Antibody recognition of a bacterial recombinase

The target is a recombinase from bacteria, with the sequence: MAKKPNKATKELYKKAVNFGCVVCKLHMGVYTEPCIHHLTGAGMGKKSDKIIPLCHTHHQGIEGIHHIGTKKWEKKFGSQSDLAQYFLAQD

Its site combines helical surfaces with adjoining loops. The binder, an antibody Fv, starts as: VH: QVQLQQSDAELVKPGASVKISCKASGYTFTDYEMHWAKQKPEQGLEWIGYIFLKFGKIKYNEKFKGKATLTADKSSSTAYMQLNSLTSEDSAVYFCKRAPLSHWGQGTTLTVSS VL: DIQMTQSPASLSVSVGETVTITCRASENIYGIVAWYQQKQGKSPQLLVYAFLRLADGVPSRFSGSGSGTQYSLKINSLQSEDFGSYYCQHDLNTPWTFGGGTRLEIK

In silico complex, binder last:
Amino acid sequence: MAKKPNKATKELYKKAVNFGCVVCKLHMGVYTEPCIHHLTGAGMGKKSDKIIPLCHTHHQGIEGIHHIGTKKWEKKFGSQSDLAQYFLAQD
Amino acid sequence: QVQLQQSDAELVKPGASVKISCKASGYTFTDYEMHWAKQKPEQGLEWIGYIFLKFGKIKYNEKFKGKATLTADKSSSTAYMQLNSLTSEDSAVYFCKRAPLSHWGQGTTLTVSS
Amino acid sequence: DIQMTQSPASLSVSVGETVTITCRASENIYGIVAWYQQKQGKSPQLLVYAFLRLADGVPSRFSGSGSGTQYSLKINSLQSEDFGSYYCQHDLNTPWTFGGGTRLEIK
């Protein structure tokens, strides 16, 4: 099971759902219902506490980071770390 | 085709108020932030604020709080900016702009003159 | 607030030359920068957006570069239609601030 969210994590997830997919926002200007993507580096293994909201298409779907792979995805849509900082900077 | 059509140029007296409109077409109006910017002839661009109807959000640049009021009419896909207590410093071209990917209206020239 | 410091304020250059316009952000903006061209009497037009991507229909002689706090717009082989003003803007968070602009005069 995923870890139970504490208060700060619950607030972050609520922010993520309200914000929508970061890729859809930046590249298409549209809100799309997101899933929570935990940043994982190549070879890191463990989930990061850093997150970005991604819709199904950009998370696990045909253009998803878990489908086309991290390097190809980041070349196409921006680095995960930059996208995470973008998301964190939003109100 | 995305289009933002702004209302005509205005000539108004100091102390008055004006309401500039921005009619949107070619996209789902409520799904995008509508931004407003000010440009004086020899000065750069300043961001005024945005309205985002999907989540009922309105955000202002602190410089324009009290000066500008942003509203929108979902049924007509039209955004509005009201400018209050006009002075000559408010004379400028005002743009609406859909974020992101920066579709801009054609601009509305406001002249505040005694 | 993030400030965008743009330079130079103006340039006078010949057709065929290469120009670089720079913007410095007061803090890291993580590549969330836009560049606009504005012809006299017209609305700004998007040239470059987040992660230095060219907007659709923009000629390849335009390119964005940079990271962190330093960003540039480069115009190779200037054409007569490139005359006008250029602005950078960060799109990271509110308030979205613009650089002071660069007036590019051709010949």

Numbering is sequential along each chain. Binder residues are labelled VH or VL, and unlabelled residues are the target's. Broadly, VH faces the loop around Gly29, Val30 and Tyr31, while VL faces the helices bearing Leu26 and Tyr86. All structures and binding outcomes are computed, not measured. Each mutant is made from, and compared with, the best design so far, called the template.

1. VH F55Y/VL I32V alters a ring lying against Asn18 and Tyr31 and a branched side chain touching Leu26 and Tyr86. For this mutant, predicted binding deteriorates, and the template stands. VH Tyr55 trades packing on Tyr31 for a hydrogen bond, while VL Val32 loses Leu26. Either loss of nonpolar contact could be responsible, as could looser packing at VL Phe51.

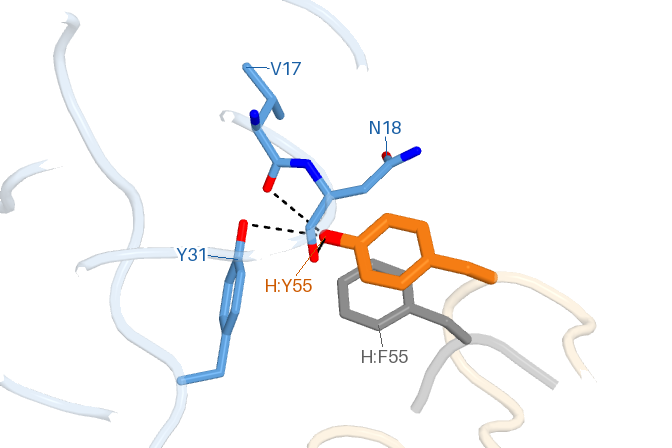
VH F55Y beside Val17, Asn18 and Tyr31, with the old side chain gray, the new orange and target residues blue. Throughout, dashed lines are the polar contacts of just the one model drawn; some don't hold up in repeat predictions, and the text doesn't count them.

2. VL Y30D/L92A replaces a tyrosine resting on Asp82 and Gln85 and a leucine resting on Tyr86 and Ala89. Were the binder to take on both, the predicted result would be a large loss of binding, so neither is kept. The complex cannot be modelled reliably. Lost bulk and repulsion from Asp82 are only possible explanations.

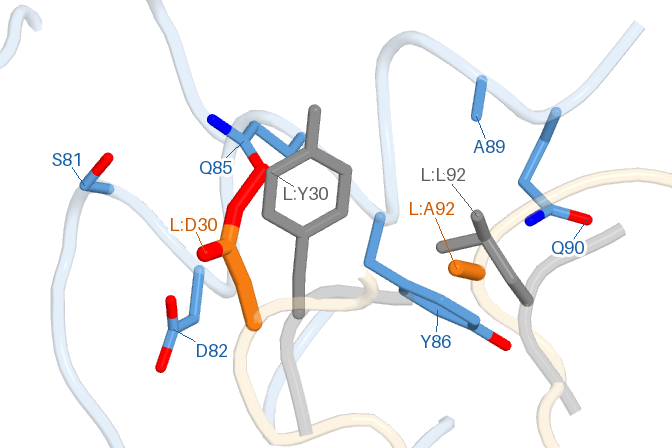
VL Y30D/L92A with Asp82, Gln85, Tyr86 and Ala89.

3. VH P100G removes a CDR-H3 proline that sits against Gly29. Carrying it, the binder forms a stronger predicted interaction, and this mutant becomes the template. The glycine only grazes Met28 and Gly29, but VL Tyr49 gains His27 and VL Ala50 gains Leu26, while VL Phe51 sheds contacts. A more flexible loop may let the interface settle differently.

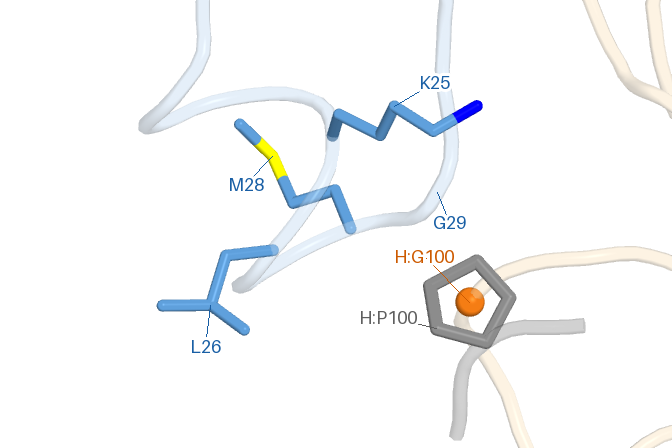
VH P100G with Lys25, Leu26, Met28 and Gly29.

4. VH D31L changes a CDR-H1 aspartate whose backbone hydrogen-bonds to that of Tyr31. For this mutant, binding is predicted to improve, and the swap is kept. Leucine preserves the bond and adds packing against Val30, plausibly a better partner for a hydrocarbon than for a carboxylate. VH Ala99 and VL Phe51 also gain contacts.

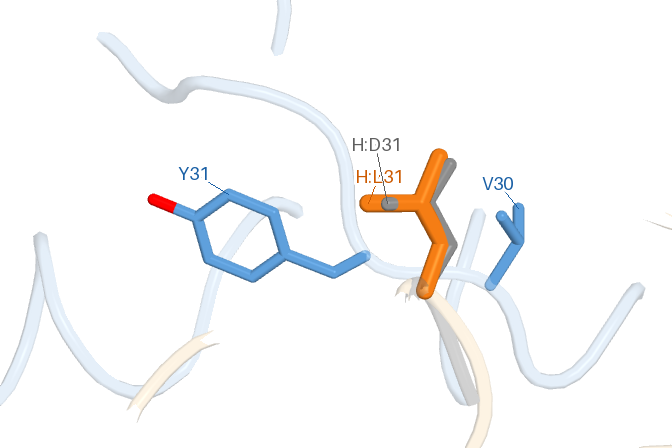
VH D31L with Val30 and Tyr31.

5. VH R98E reverses the charge of a CDR-H3 residue that brushes Met28. Adopting it would bring a predicted loss of binding, so the arginine stays. Glutamate scarcely reaches Gly29, and packing disappears between VH Leu31 and Val30 and between VH Ala99 and Gly29. The arginine may support these loops indirectly.

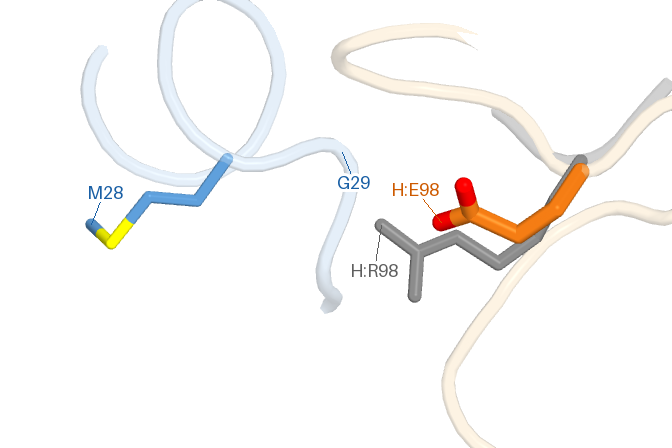
VH R98E with Met28 and Gly29.

6. VH F55M replaces the CDR-H2 ring against Asn18 and Tyr31. Carrying it, the binder roughly matches the template in predicted binding, and the swap is not kept. Methionine retains both contacts, suggesting that this position need not be aromatic.

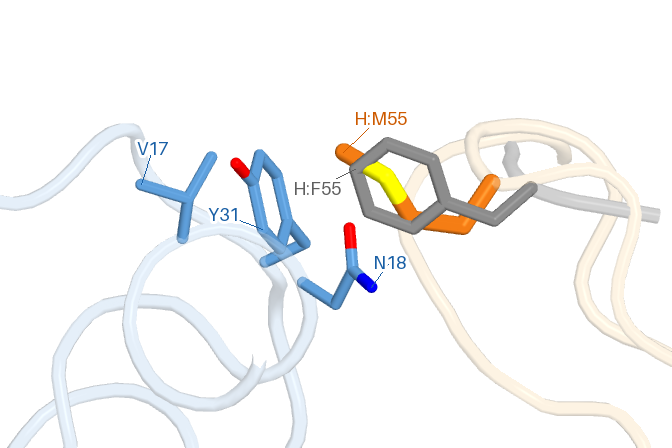
VH F55M with Val17, Asn18 and Tyr31.

7. VL F51Y adds a hydroxyl to a CDR-L2 ring touching Leu26, Phe77, Gly78, Asp82 and Leu83. Predicted binding persists essentially unchanged, as does the template. Tyrosine finds no lasting contact, and VL Ile32 loses Leu26. The original packing apparently contributes less than its extent suggests.

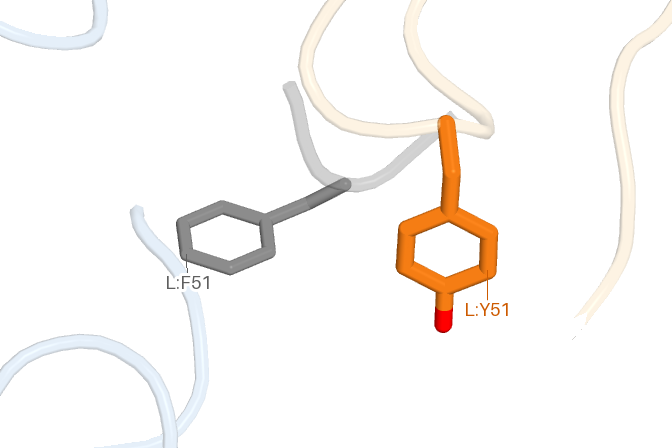
VL F51Y, with the old binder laid onto the new pose and no target residue near enough to draw.

8. VH K54H/VL R53E changes a lysine lying against Tyr31 and an arginine that touches Phe77 and hydrogen-bonds to the backbone of Lys75 and Lys76. Were the binder to take on both, little change in binding would be expected, and neither is kept. Histidine maintains the Tyr31 contact, whereas glutamate merely skims Lys76. The contacts do not explain why losing the hydrogen bonds is tolerated.

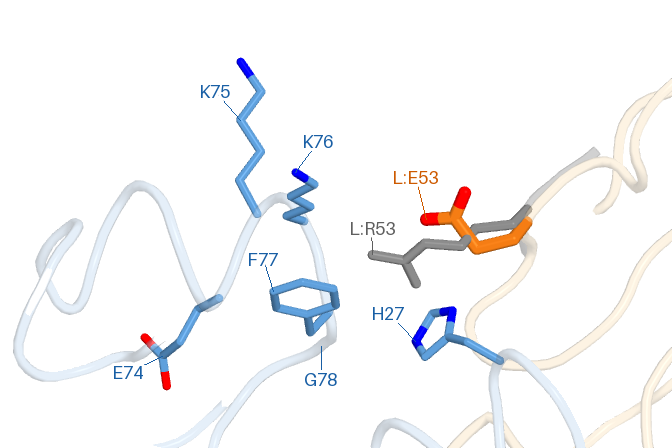
VL R53E with His27, Lys75, Lys76 and Phe77.

9. VH F52Y/F55L alters two CDR-H2 rings that meet Tyr31, the second also touching Asn18. Carrying both swaps, the binder forms a far weaker predicted interaction, and the template stands. VH Tyr52 hardly reaches Tyr31, and VH Leu55 holds only Asn18. Uncovering Tyr31 is the likely cost, though neither swap is tested alone.

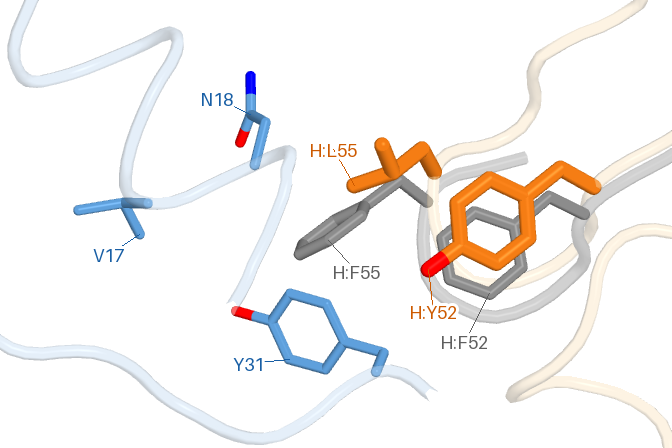
VH F52Y/F55L with Val17, Asn18 and Tyr31.

10. VL F51V shrinks the side chain facing Leu26, Phe77 and their neighbours. For this mutant, predicted binding stays about level, and phenylalanine remains. Valine has no stable contact with the target, again suggesting that packing here is dispensable.

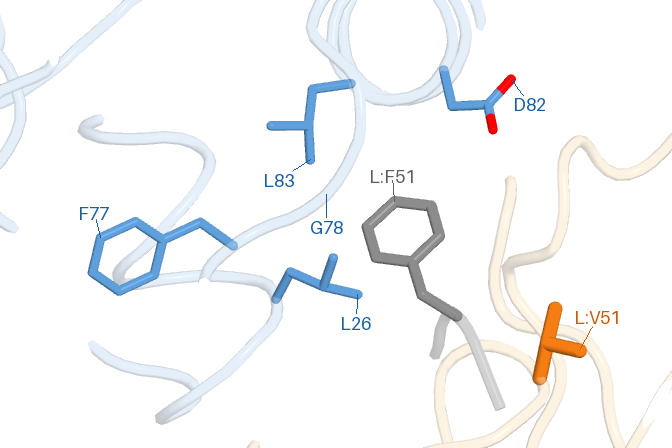
VL F51V with Leu26, Phe77, Gly78, Asp82 and Leu83.

11. VL F51A/L92M removes the same ring and replaces the CDR-L3 leucine on Tyr86 and Ala89. Taking on both would leave predicted binding much the same, so the template is retained. Alanine makes no persistent contact. Methionine loses Ala89 but keeps Tyr86 and a hydrogen bond from its own backbone to Gln90, which may suffice.

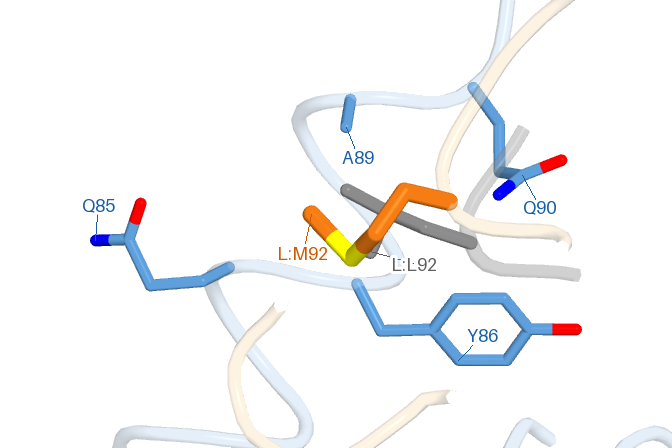
VL L92M with Gln85, Tyr86, Ala89 and Gln90.

12. VL F51K puts a positive charge where the ring meets Leu26, Phe77, Gly78, Asp82 and Leu83. Carrying it, the binder forms a weaker modelled interaction, and the swap is dropped. Lysine makes a salt bridge to Asp82, while VL Arg53 loses its bond to Lys75. Since uncharged replacements are tolerated, the likely penalty is placing a charge beside a largely nonpolar patch.

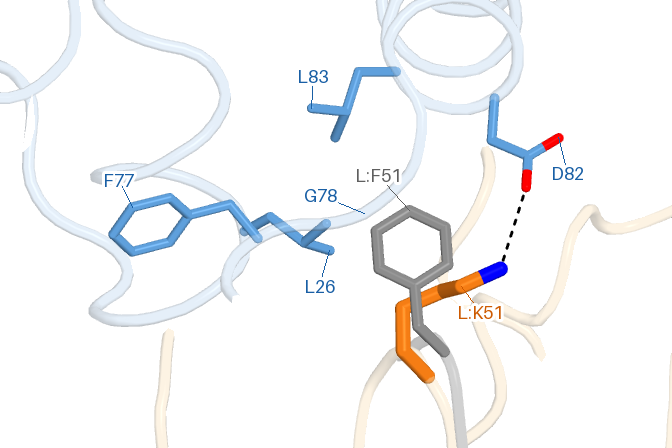
VL F51K with Leu26, Phe77, Gly78, Asp82 and Leu83.

13. VH L31W enlarges the side chain resting on Val30. For this mutant, binding is predicted to deteriorate, and leucine stays. Tryptophan keeps the backbone bond to Tyr31 but loses Val30, perhaps because its rigid ring cannot fit where leucine does.

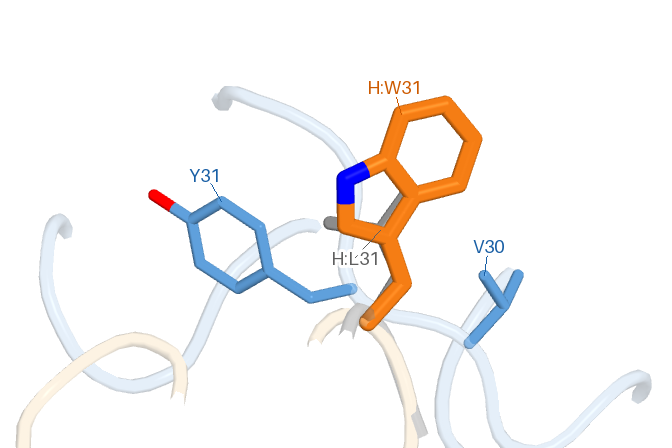
VH L31W with Val30 and Tyr31.

14. VH L101P/VL L92F replaces one leucine that grazes His27 and another that lies on Tyr86 and Ala89. Were the binder to take on both, predicted binding would improve, and this mutant becomes the template. Proline settles against His27 and Met28, and phenylalanine adds Gln85 to the existing contacts. These gains seem to outweigh packing lost at VH Ala99 and VL Phe51, but neither swap can be credited alone.

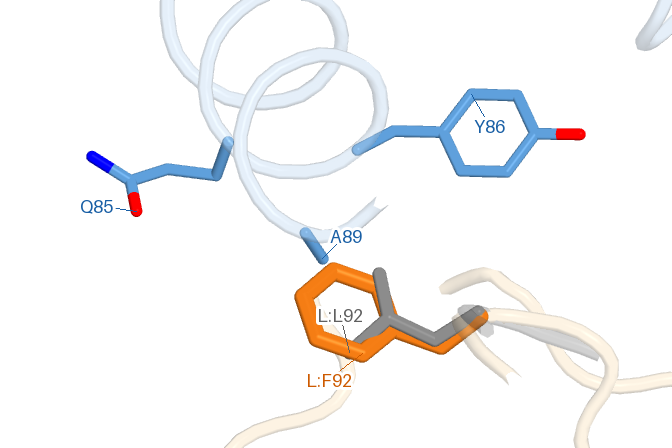
VL L92F with Gln85, Tyr86 and Ala89.

15. VH F55R/A99V changes the ring on Asn18 and Tyr31 and an alanine now just brushing Met28 and Gly29. Carrying both, the binder about matches the template in computed binding, and neither is kept. Arginine preserves the packing and hydrogen-bonds to Asn18, while valine meets Gly29. The arginine's long stem may stand in for the ring.

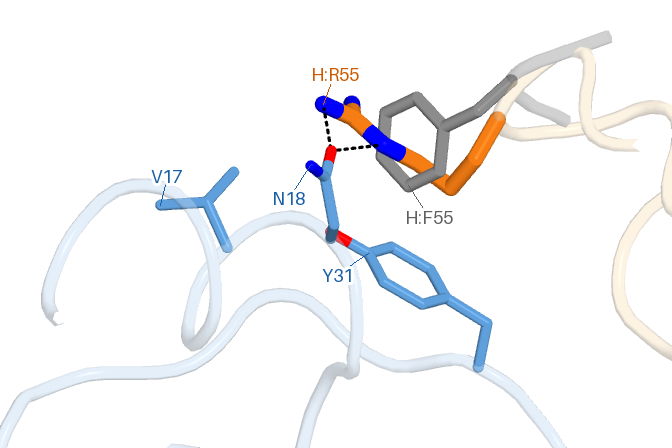
VH F55R with Val17, Asn18 and Tyr31.

16. VL Y49Q replaces a framework tyrosine that lies against His27 and hydrogen-bonds to it. Predicted binding persists with little change, and the template stands. Glutamine holds no consistent contact, but new packing by VH Ala99 on Gly29, and by VL Ala50 and VL Phe51 on Leu26, may compensate.

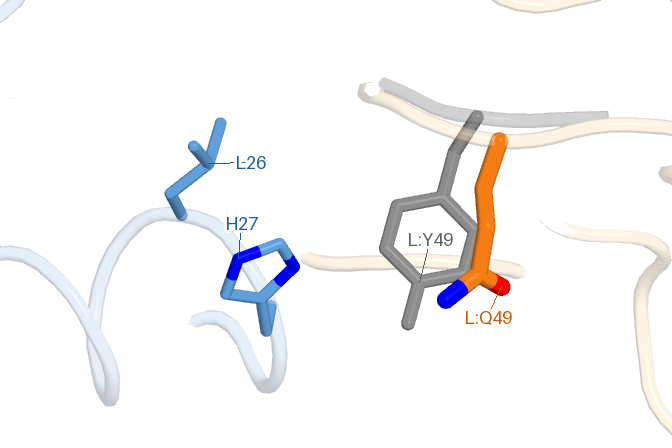
VL Y49Q with Leu26 and His27.

17. VL D91E lengthens a CDR-L3 acid that only skims Tyr86. Adopting it would make no appreciable difference to predicted binding, and it is not kept. Glutamate remains just as peripheral, which may explain the result, although contacts shift elsewhere.

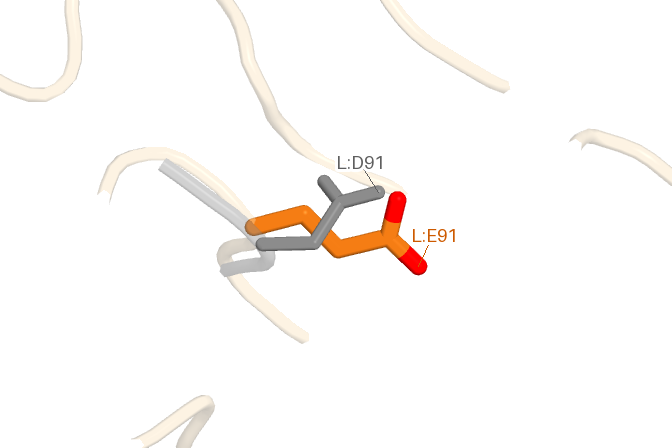
VL D91E, with no target residue near enough to draw.

The best design is mutant 14, which carries VH D31L/P100G/L101P and VL L92F. Its interface is modelled with confidence, and its predicted binding is far better than that of the starting design.

Its sequence is: VH: QVQLQQSDAELVKPGASVKISCKASGYTFTLYEMHWAKQKPEQGLEWIGYIFLKFGKIKYNEKFKGKATLTADKSSSTAYMQLNSLTSEDSAVYFCKRAGPSHWGQGTTLTVSS VL: DIQMTQSPASLSVSVGETVTITCRASENIYGIVAWYQQKQGKSPQLLVYAFLRLADGVPSRFSGSGSGTQYSLKINSLQSEDFGSYYCQHDFNTPWTFGGGTRLEIK

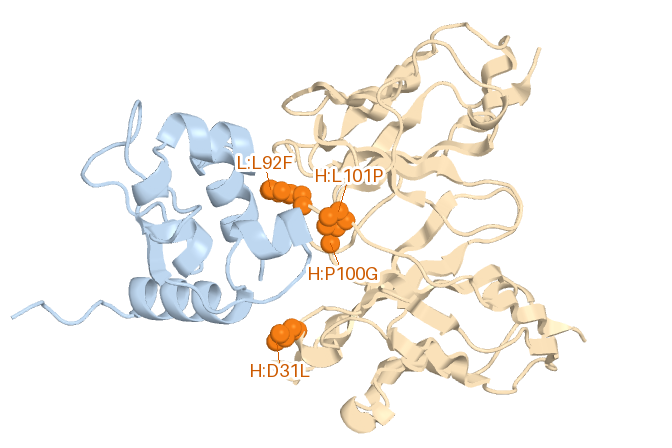
The final complex, with the target pale blue, the binder pale orange and side chains that differ from the start as orange spheres.

The predictions favor close packing along the target's stretch from His27 to Tyr31. This calls for a medium-sized nonpolar side chain at VH 31 against Val30, and glycine at VH 100. Tyr31 is best kept covered by VH Phe52 and by phenylalanine or a long, flexible side chain at VH 55. On the helix bearing Gln85 and Tyr86, the favored arrangement is VL Tyr30 with a large hydrophobic residue at VL 92, where phenylalanine is part of a gain shared with VH Pro101. Salt bridges from VH Glu33 to Lys25 and from VH Lys59 to the target's Asp91 complete the modelled interface, though neither is tested by a swap.

VL 49, 51 and 53 appear more permissive. The predictions disfavor lysine at VL 51, glutamate at VH 98, tryptophan at VH 31, paired swaps that reduce packing on Tyr31, and shrinking VL 30 and 92 together to aspartate and alanine.